# Fitting a nanobody to a DUF4019 domain

An oily side chain benefits from being buried, but a polar group pays for leaving water unless it finds a new partner. This site on a DUF4019 domain-containing protein from Gammaproteobacteria poses both problems at once. Its helices, strands and loops mix aliphatic and aromatic side chains with lysines and exposed backbone, and a nanobody has to accommodate them all.

Every structure and outcome here is a computed prediction, with no experimental check behind it.

Target sequence: MKKLILILSLCISSVAWANPMSGSSAAQEWLNIIDAGQYGESWQKAGSFFKSQLSQNKWESILKGIRIPLGKVTSRAELSAKKYSTLPGVPDGKYLVIQFKTEFQNKKSSTETLTLSKNSGQWLPVGYFIN

Starting nanobody: QVQLVESGGGVVQAGGSLRLSCAASGSTFSRNVMAWYRQAPGNVRRLVAAISSSGDSTNYEDSVRGRFTISRDNAENTVSLQMNSLKPEDTAIYYCNVVILGGAGIFVGDSWGQGTQVTVSS

This is the structural model for those sequences.
Amino acid sequence: MKKLILILSLCISSVAWANPMSGSSAAQEWLNIIDAGQYGESWQKAGSFFKSQLSQNKWESILKGIRIPLGKVTSRAELSAKKYSTLPGVPDGKYLVIQFKTEFQNKKSSTETLTLSKNSGQWLPVGYFIN
Amino acid sequence: QVQLVESGGGVVQAGGSLRLSCAASGSTFSRNVMAWYRQAPGNVRRLVAAISSSGDSTNYEDSVRGRFTISRDNAENTVSLQMNSLKPEDTAIYYCNVVILGGAGIFVGDSWGQGTQVTVSS
């Protein structure tokens, strides 16, 4: 009885290292890559649908055009995180749409919308938009 | 889908100016990133300038910064490239490009115009 519990404890500890990231944690990690100006890495860590629609060079050009003029992020707070199985104009799937209220050095009021897909078994980015 | 038609190309002397225009038709123009690319003979197509959906954010290739200005008019569904102080090395086919967004800002591809020739004589 006690020996079986000890073995189970060790297995639980090993599994805790491999826990899948939540959608909000995956979003924050990806946004940190973009905030650091690592635009190529942000493409490499995006979902397969995203990569099939945009080349890395195209994505880097888009982000340079969007993020460089805004300056550094001065605050970011999650506003909402909503799950969808359907979205207009894209294949059906498992989507998480997260909105952030974000302030940049050169724009005090912005909304970042980050969409993740779970098609690969992990939440991976497939869309990003700033208003 | 979005269809793009470029105009305003032509032959101009070095130091001259041209204004390229790109008319977009279809849905979602105001929510897209628009760009101008160019392709010189024997070279790959390269980014010249990009503009955010709102028009608030722009980016330029270093060789055109200060000479070229990208702008957009979302009411008229157009993007323009004002090209001043033109040089022979600006000679290329110029292409308009749009990144197409689906629901929740998911990237669903891009669309290209047919291109317009710009030739700068010395």

Residues are numbered sequentially along each chain, without an antibody numbering scheme. At the start, the binder's CDR3 supplies most of the contacts, with Ile106 and Phe107 against hydrophobic target residues and Asp110 in a salt bridge with the target's Lys58. A script chooses the substitutions, and each design is built on and compared with the best so far, called the template.

## 1. A104G

A104G, in CDR3, gives a predicted gain and becomes the template. The binder's Ala104 touches the target's Leu87 and Val97, and its backbone hydrogen-bonds to Thr115. Glycine keeps that bond but gives up the nonpolar contacts, while the binder's Val108 leaves the target's Phe49. Lost contacts do not explain a gain, though glycine may let the loop settle with less strain.

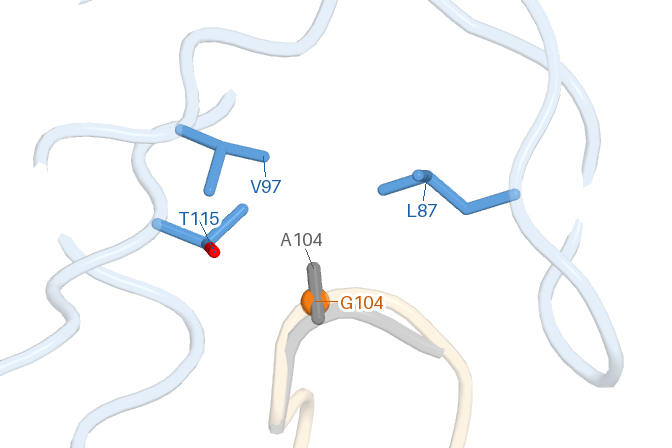
Binder substitution A104G beside the target's Leu87, Val97 and Thr115, with the old side chain in gray, the new in orange and target residues in blue. Only one of the repeated predictions is pictured each time, with dashes for its possible hydrogen bonds; a bond that most other predictions lack is treated as absent in the text.

## 2. G103A

Next door in CDR3, G103A produces a predicted loss. The binder's Gly103 makes a backbone-to-backbone hydrogen bond with the target's Pro88, whereas the alanine variant has no reliable placement. The methyl group may disturb the local backbone while reaching too little surface to compensate. The template stays.

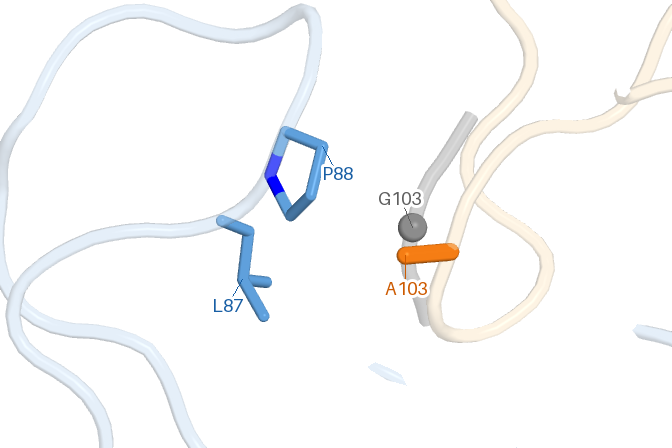
G103A with the target's Leu87 and Pro88.

## 3. G102L

The result of G102L is a large predicted loss. Gly102 of CDR3 only grazes the target's Pro88 and Val90, and with leucine the binding geometry becomes uncertain. Those neighbors are nonpolar, but the loop may lack room for a side chain or need glycine's flexibility. Gly102 is kept.

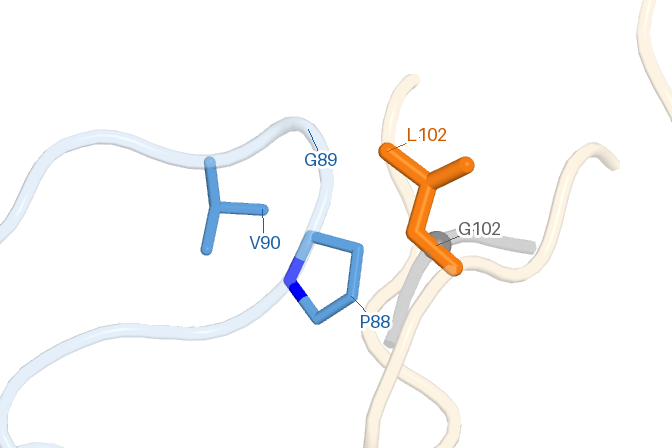
G102L near the target's Pro88, Gly89 and Val90.

## 4. G109N

G109N, further along CDR3, brings a large predicted loss and is dropped. In the template, Gly109 lightly brushes the target's Gln53. Asparagine could in principle hydrogen-bond to a glutamine, but no dependable complex emerges. One possibility is that glycine lets the loop bend or pass close to the target here.

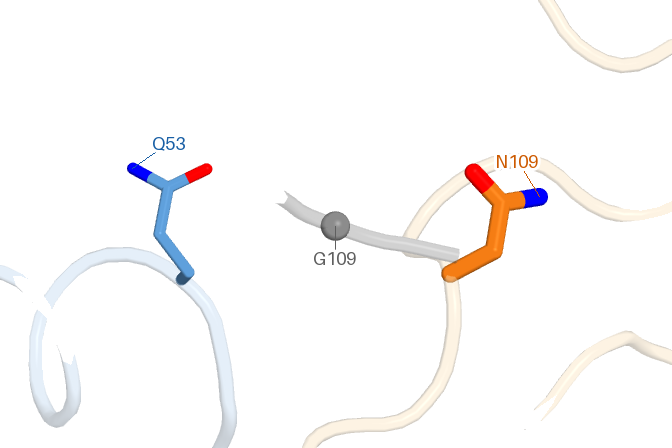
G109N laid onto the earlier design's pose, beside the target's Gln53.

## 5. S57I/N59H

The CDR2 pair S57I/N59H earns a predicted gain and becomes the template. The binder's Ser57 scarcely reaches the target's Pro69 and Leu70, while isoleucine rests against both and against Lys107. At binder position 59, histidine loses asparagine's hydrogen bond to the target's Lys64 backbone, keeps contact with Lys64, Gly65 and Pro69, and adds Ile68. Better coverage of this largely nonpolar patch is a plausible cause, although the two substitutions are not separated.

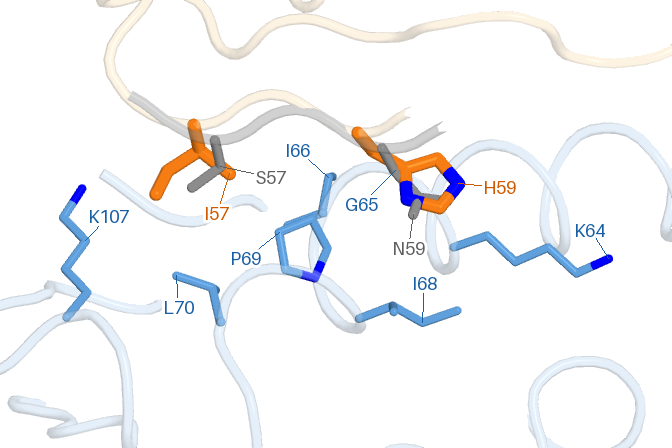
S57I/N59H with the target's Lys64, Gly65, Ile68, Pro69, Leu70 and Lys107.

## 6. G109N

On the new template, G109N again shows a large predicted loss. The binder's Gly109 still only skims the target's Gln53, and the asparagine variant again cannot be placed with confidence. The repeat suggests a local problem in CDR3 that the altered CDR2 cannot offset, and glycine remains.

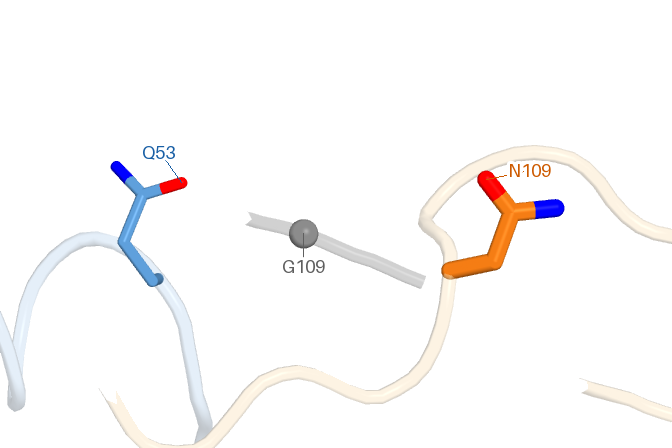
G109N on the earlier design's pose, with the target's Gln53.

## 7. V99M/G109S

Combining two CDR3 substitutions, V99M/G109S leads to a large predicted loss, and neither is kept. The template's Val99 lies against the target's Ile62, with Gly109 at the edge of Gln53. The variant has no trustworthy binding geometry. Methionine may be too long for valine's space, or serine may share asparagine's difficulty at 109.

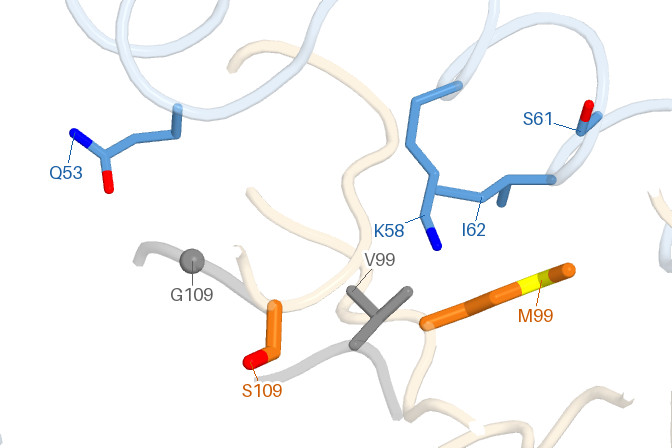
V99M/G109S laid onto the earlier design's pose, near the target's Gln53, Lys58, Ser61 and Ile62.

## 8. L101F

With L101F in CDR3 comes a large predicted gain, and a new template. Leucine contacts the target's Phe129, but phenylalanine reaches both Phe129 and Ile62. Its broad ring plausibly fills the space between a strand and a helix better.

The surrounding interface shifts too. The binder's Arg31 meets the target's Phe129, Phe107 meets Gln53, and Gly105 forms a backbone hydrogen bond with Tyr128. In exchange, the binder's Gly103 loses its bond to the target's Pro88, Leu47 leaves Ser61, and Ile106 leaves Phe49.

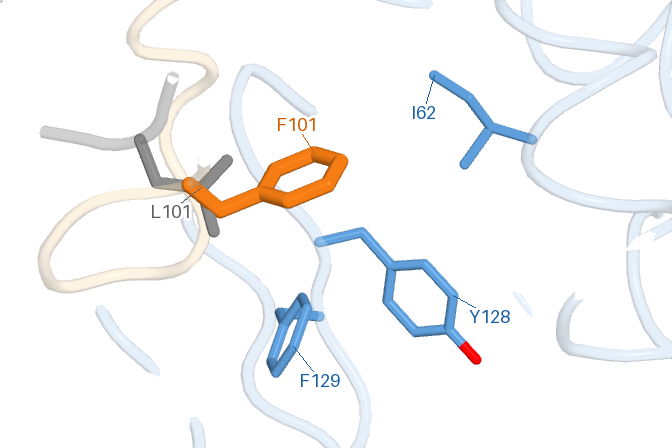
L101F with the target's Ile62, Tyr128 and Phe129.

## 9. G104L

G104L causes a large predicted loss, so Gly104 stays. Leucine preserves the CDR3 backbone's hydrogen bond to the target's Thr115 and restores the Leu87 and Val97 contacts that alanine once made. Meanwhile the binder's Ile106 loses the target's Val126. Since alanine also trails glycine, a side chain here may push the loop out of its preferred position, even when it finds hydrophobic partners.

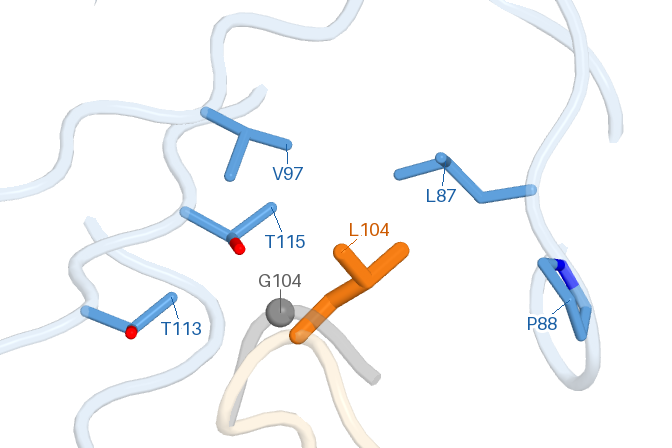
G104L among the target's Leu87, Pro88, Val97, Thr113 and Thr115.

## 10. H59F/I106V

H59F/I106V leaves the prediction essentially unchanged, and the template stands. In CDR2, phenylalanine touches the same target residues as histidine: Lys64, Gly65, Ile68 and Pro69. In CDR3, valine retains isoleucine's contacts with the target's Val90, Thr115 and Val126, and adds Phe49.

Elsewhere, the binder's Gly103 regains its bond to the target's Pro88 while Gly105 loses its bond to Tyr128, and Phe101 slips off Ile62, among other exchanges. Both substitutions may be tolerated, or their effects may cancel.

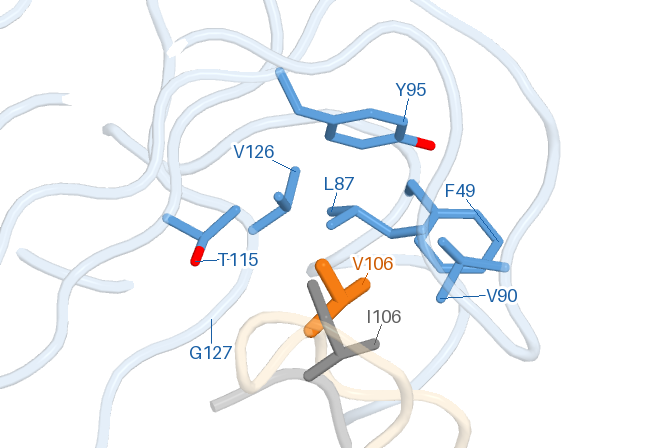
I106V with the target's Phe49, Val90, Thr115 and Val126.

## 11. N32T/F107Q

A large predicted loss follows N32T/F107Q, which is set aside. Asn32 in CDR1 hardly contacts the target's Phe129, while Phe107 in CDR3 lies against Gln53 and Leu54. The variant's position on the target is unresolved. Replacing an interface ring with a polar amide is the likelier cause, but a contribution from Thr32 cannot be excluded.

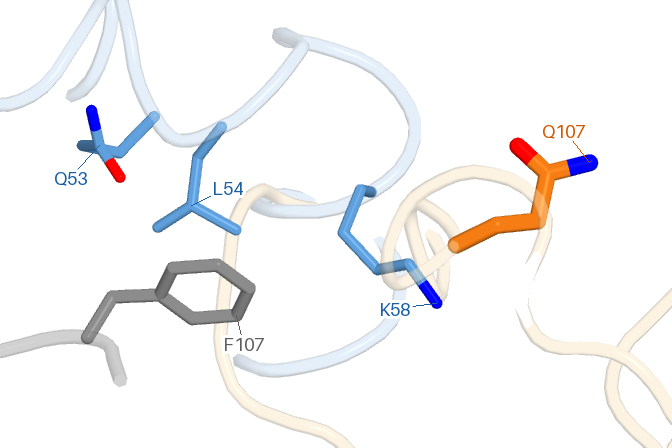
F107Q laid onto the earlier design's pose, beside the target's Gln53, Leu54 and Lys58.

## 12. T58Y

For T58Y in CDR2, the outcome is a large predicted loss. Threonine only brushes the target's Pro69, whereas tyrosine contacts Ile66 and hydrogen-bonds to the Ile130 backbone. However, the binder's Ile57 comes away from the target's Pro69 and Leu70, and Val33 from Ile66. Tyrosine seems to win its contacts by displacing its neighbors, a cost that renewed CDR3 contacts with the target's Pro88 and Phe49 apparently do not cover. Thr58 is retained.

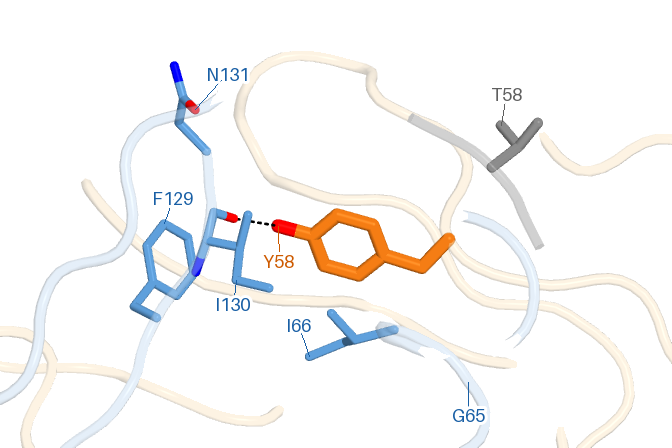
T58Y, with the old binder laid onto the new pose, near the target's Gly65, Ile66, Phe129 and Ile130.

## 13. R31K/G104R

R31K/G104R registers a large predicted loss and is not carried forward. In the template, Arg31 of CDR1 leans on the target's Phe129, and Gly104 of CDR3 bonds to Thr115 through its backbone. The variant yields no credible docked structure. A bulky, charged residue at 104 would plausibly fare poorly where even alanine trails glycine, though lysine may also cover the target's ring less well than arginine.

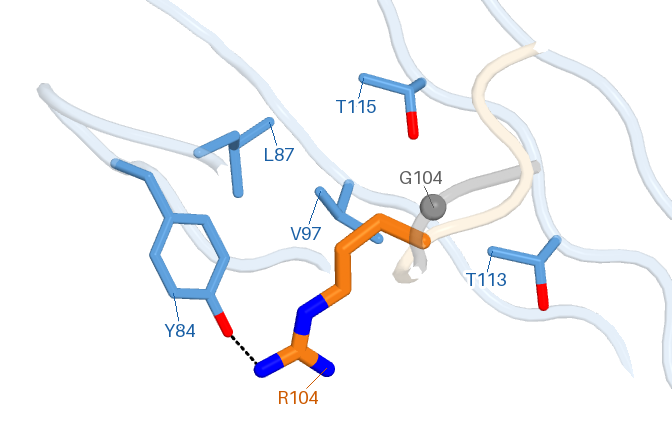
G104R with the target's Tyr84, Leu87, Val97 and Thr115.

## 14. H59N/G103F

H59N/G103F delivers a predicted gain and becomes the template. Back in CDR2, Asn59 recovers its hydrogen bond to the target's Lys64 backbone and touches Gly65 and Pro69, giving up Ile68. In CDR3, Gly103 has no steady partner in the previous template, while phenylalanine settles against the target's Tyr84 and Leu87. The binder's Ile57 also adds the target's Ile66, and Ile106 trades Val126 for Leu87.

Unlike alanine in design 2, a ring at 103 may reach enough surface to repay the loss of glycine. The template has also changed since then, and the gain cannot be assigned to either substitution alone.

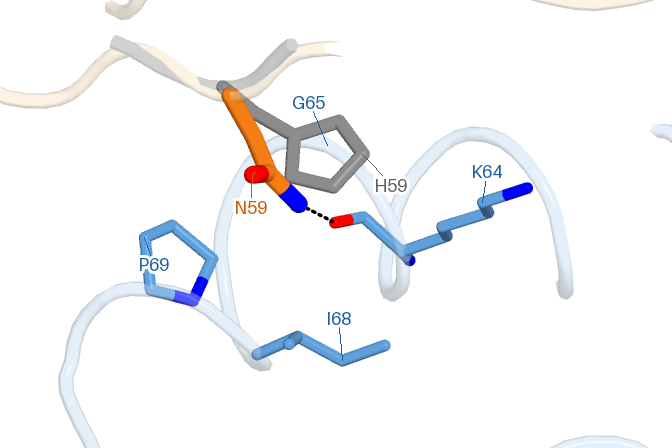
H59N with the target's Lys64, Gly65, Ile68 and Pro69.

## 15. F101L

Reverting CDR3 with F101L incurs a large predicted loss, so the template is kept. Phenylalanine spans the target's Ile62 and Phe129, but leucine makes only glancing contact with Tyr128 and Phe129. The binder's Ala50 also loses the target's Gly65. This mirrors design 8 and supports the inference that the ring fills a space leucine cannot.

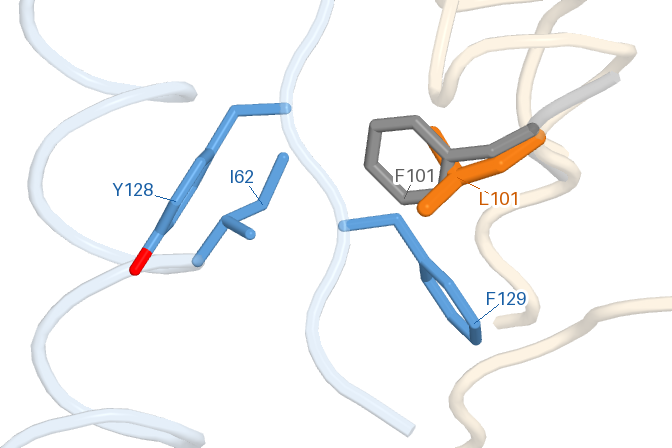
F101L with the target's Ile62, Tyr128 and Phe129.

## What the target asks of a binder

The best overall is design 14, which carries S57I/L101F/G103F/A104G relative to the start. It represents a large predicted gain, and its interface is modelled with confidence.

Final nanobody: QVQLVESGGGVVQAGGSLRLSCAASGSTFSRNVMAWYRQAPGNVRRLVAAISSSGDITNYEDSVRGRFTISRDNAENTVSLQMNSLKPEDTAIYYCNVVIFGFGGIFVGDSWGQGTQVTVSS

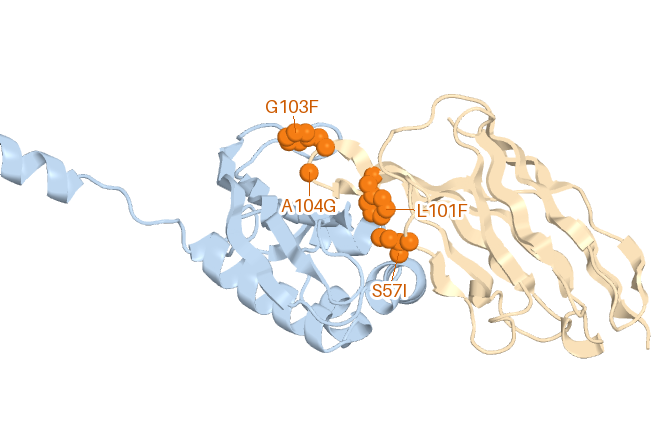
The whole final complex, with the target in pale blue, the binder in pale orange and side chains that differ from the start as orange spheres.

The predictions most clearly favor phenylalanine at binder position 101, bridging the target's Ile62 and Phe129. With support only from paired substitutions, they also favor aromatic rings at 103, against the target's Tyr84 and Leu87, and at 107, against Gln53 and Leu54, along with isoleucine at 57, over Ile66, Pro69 and Leu70. Binder position 106 appears to accept either isoleucine or valine near the target's Val90.

Polar contacts complete the modelled interface. The binder's Asn97 and Asp110 engage the target's Lys58, and Asp56 pairs with Lys107, although none of these is varied. The binder's Asn59 bonds to the target's Lys64 backbone, but rings also seem to be tolerated at 59. The backbones of binder residues 104 and 105 bond to the target's Thr115 and Tyr128, respectively.

The predictions favor keeping glycine at binder positions 102, 104 and 109, and avoiding tyrosine at 58. At 58 and 104, larger side chains add contacts of their own yet bring predicted losses, so each new contact has to be weighed against what the rest of the binder gives up.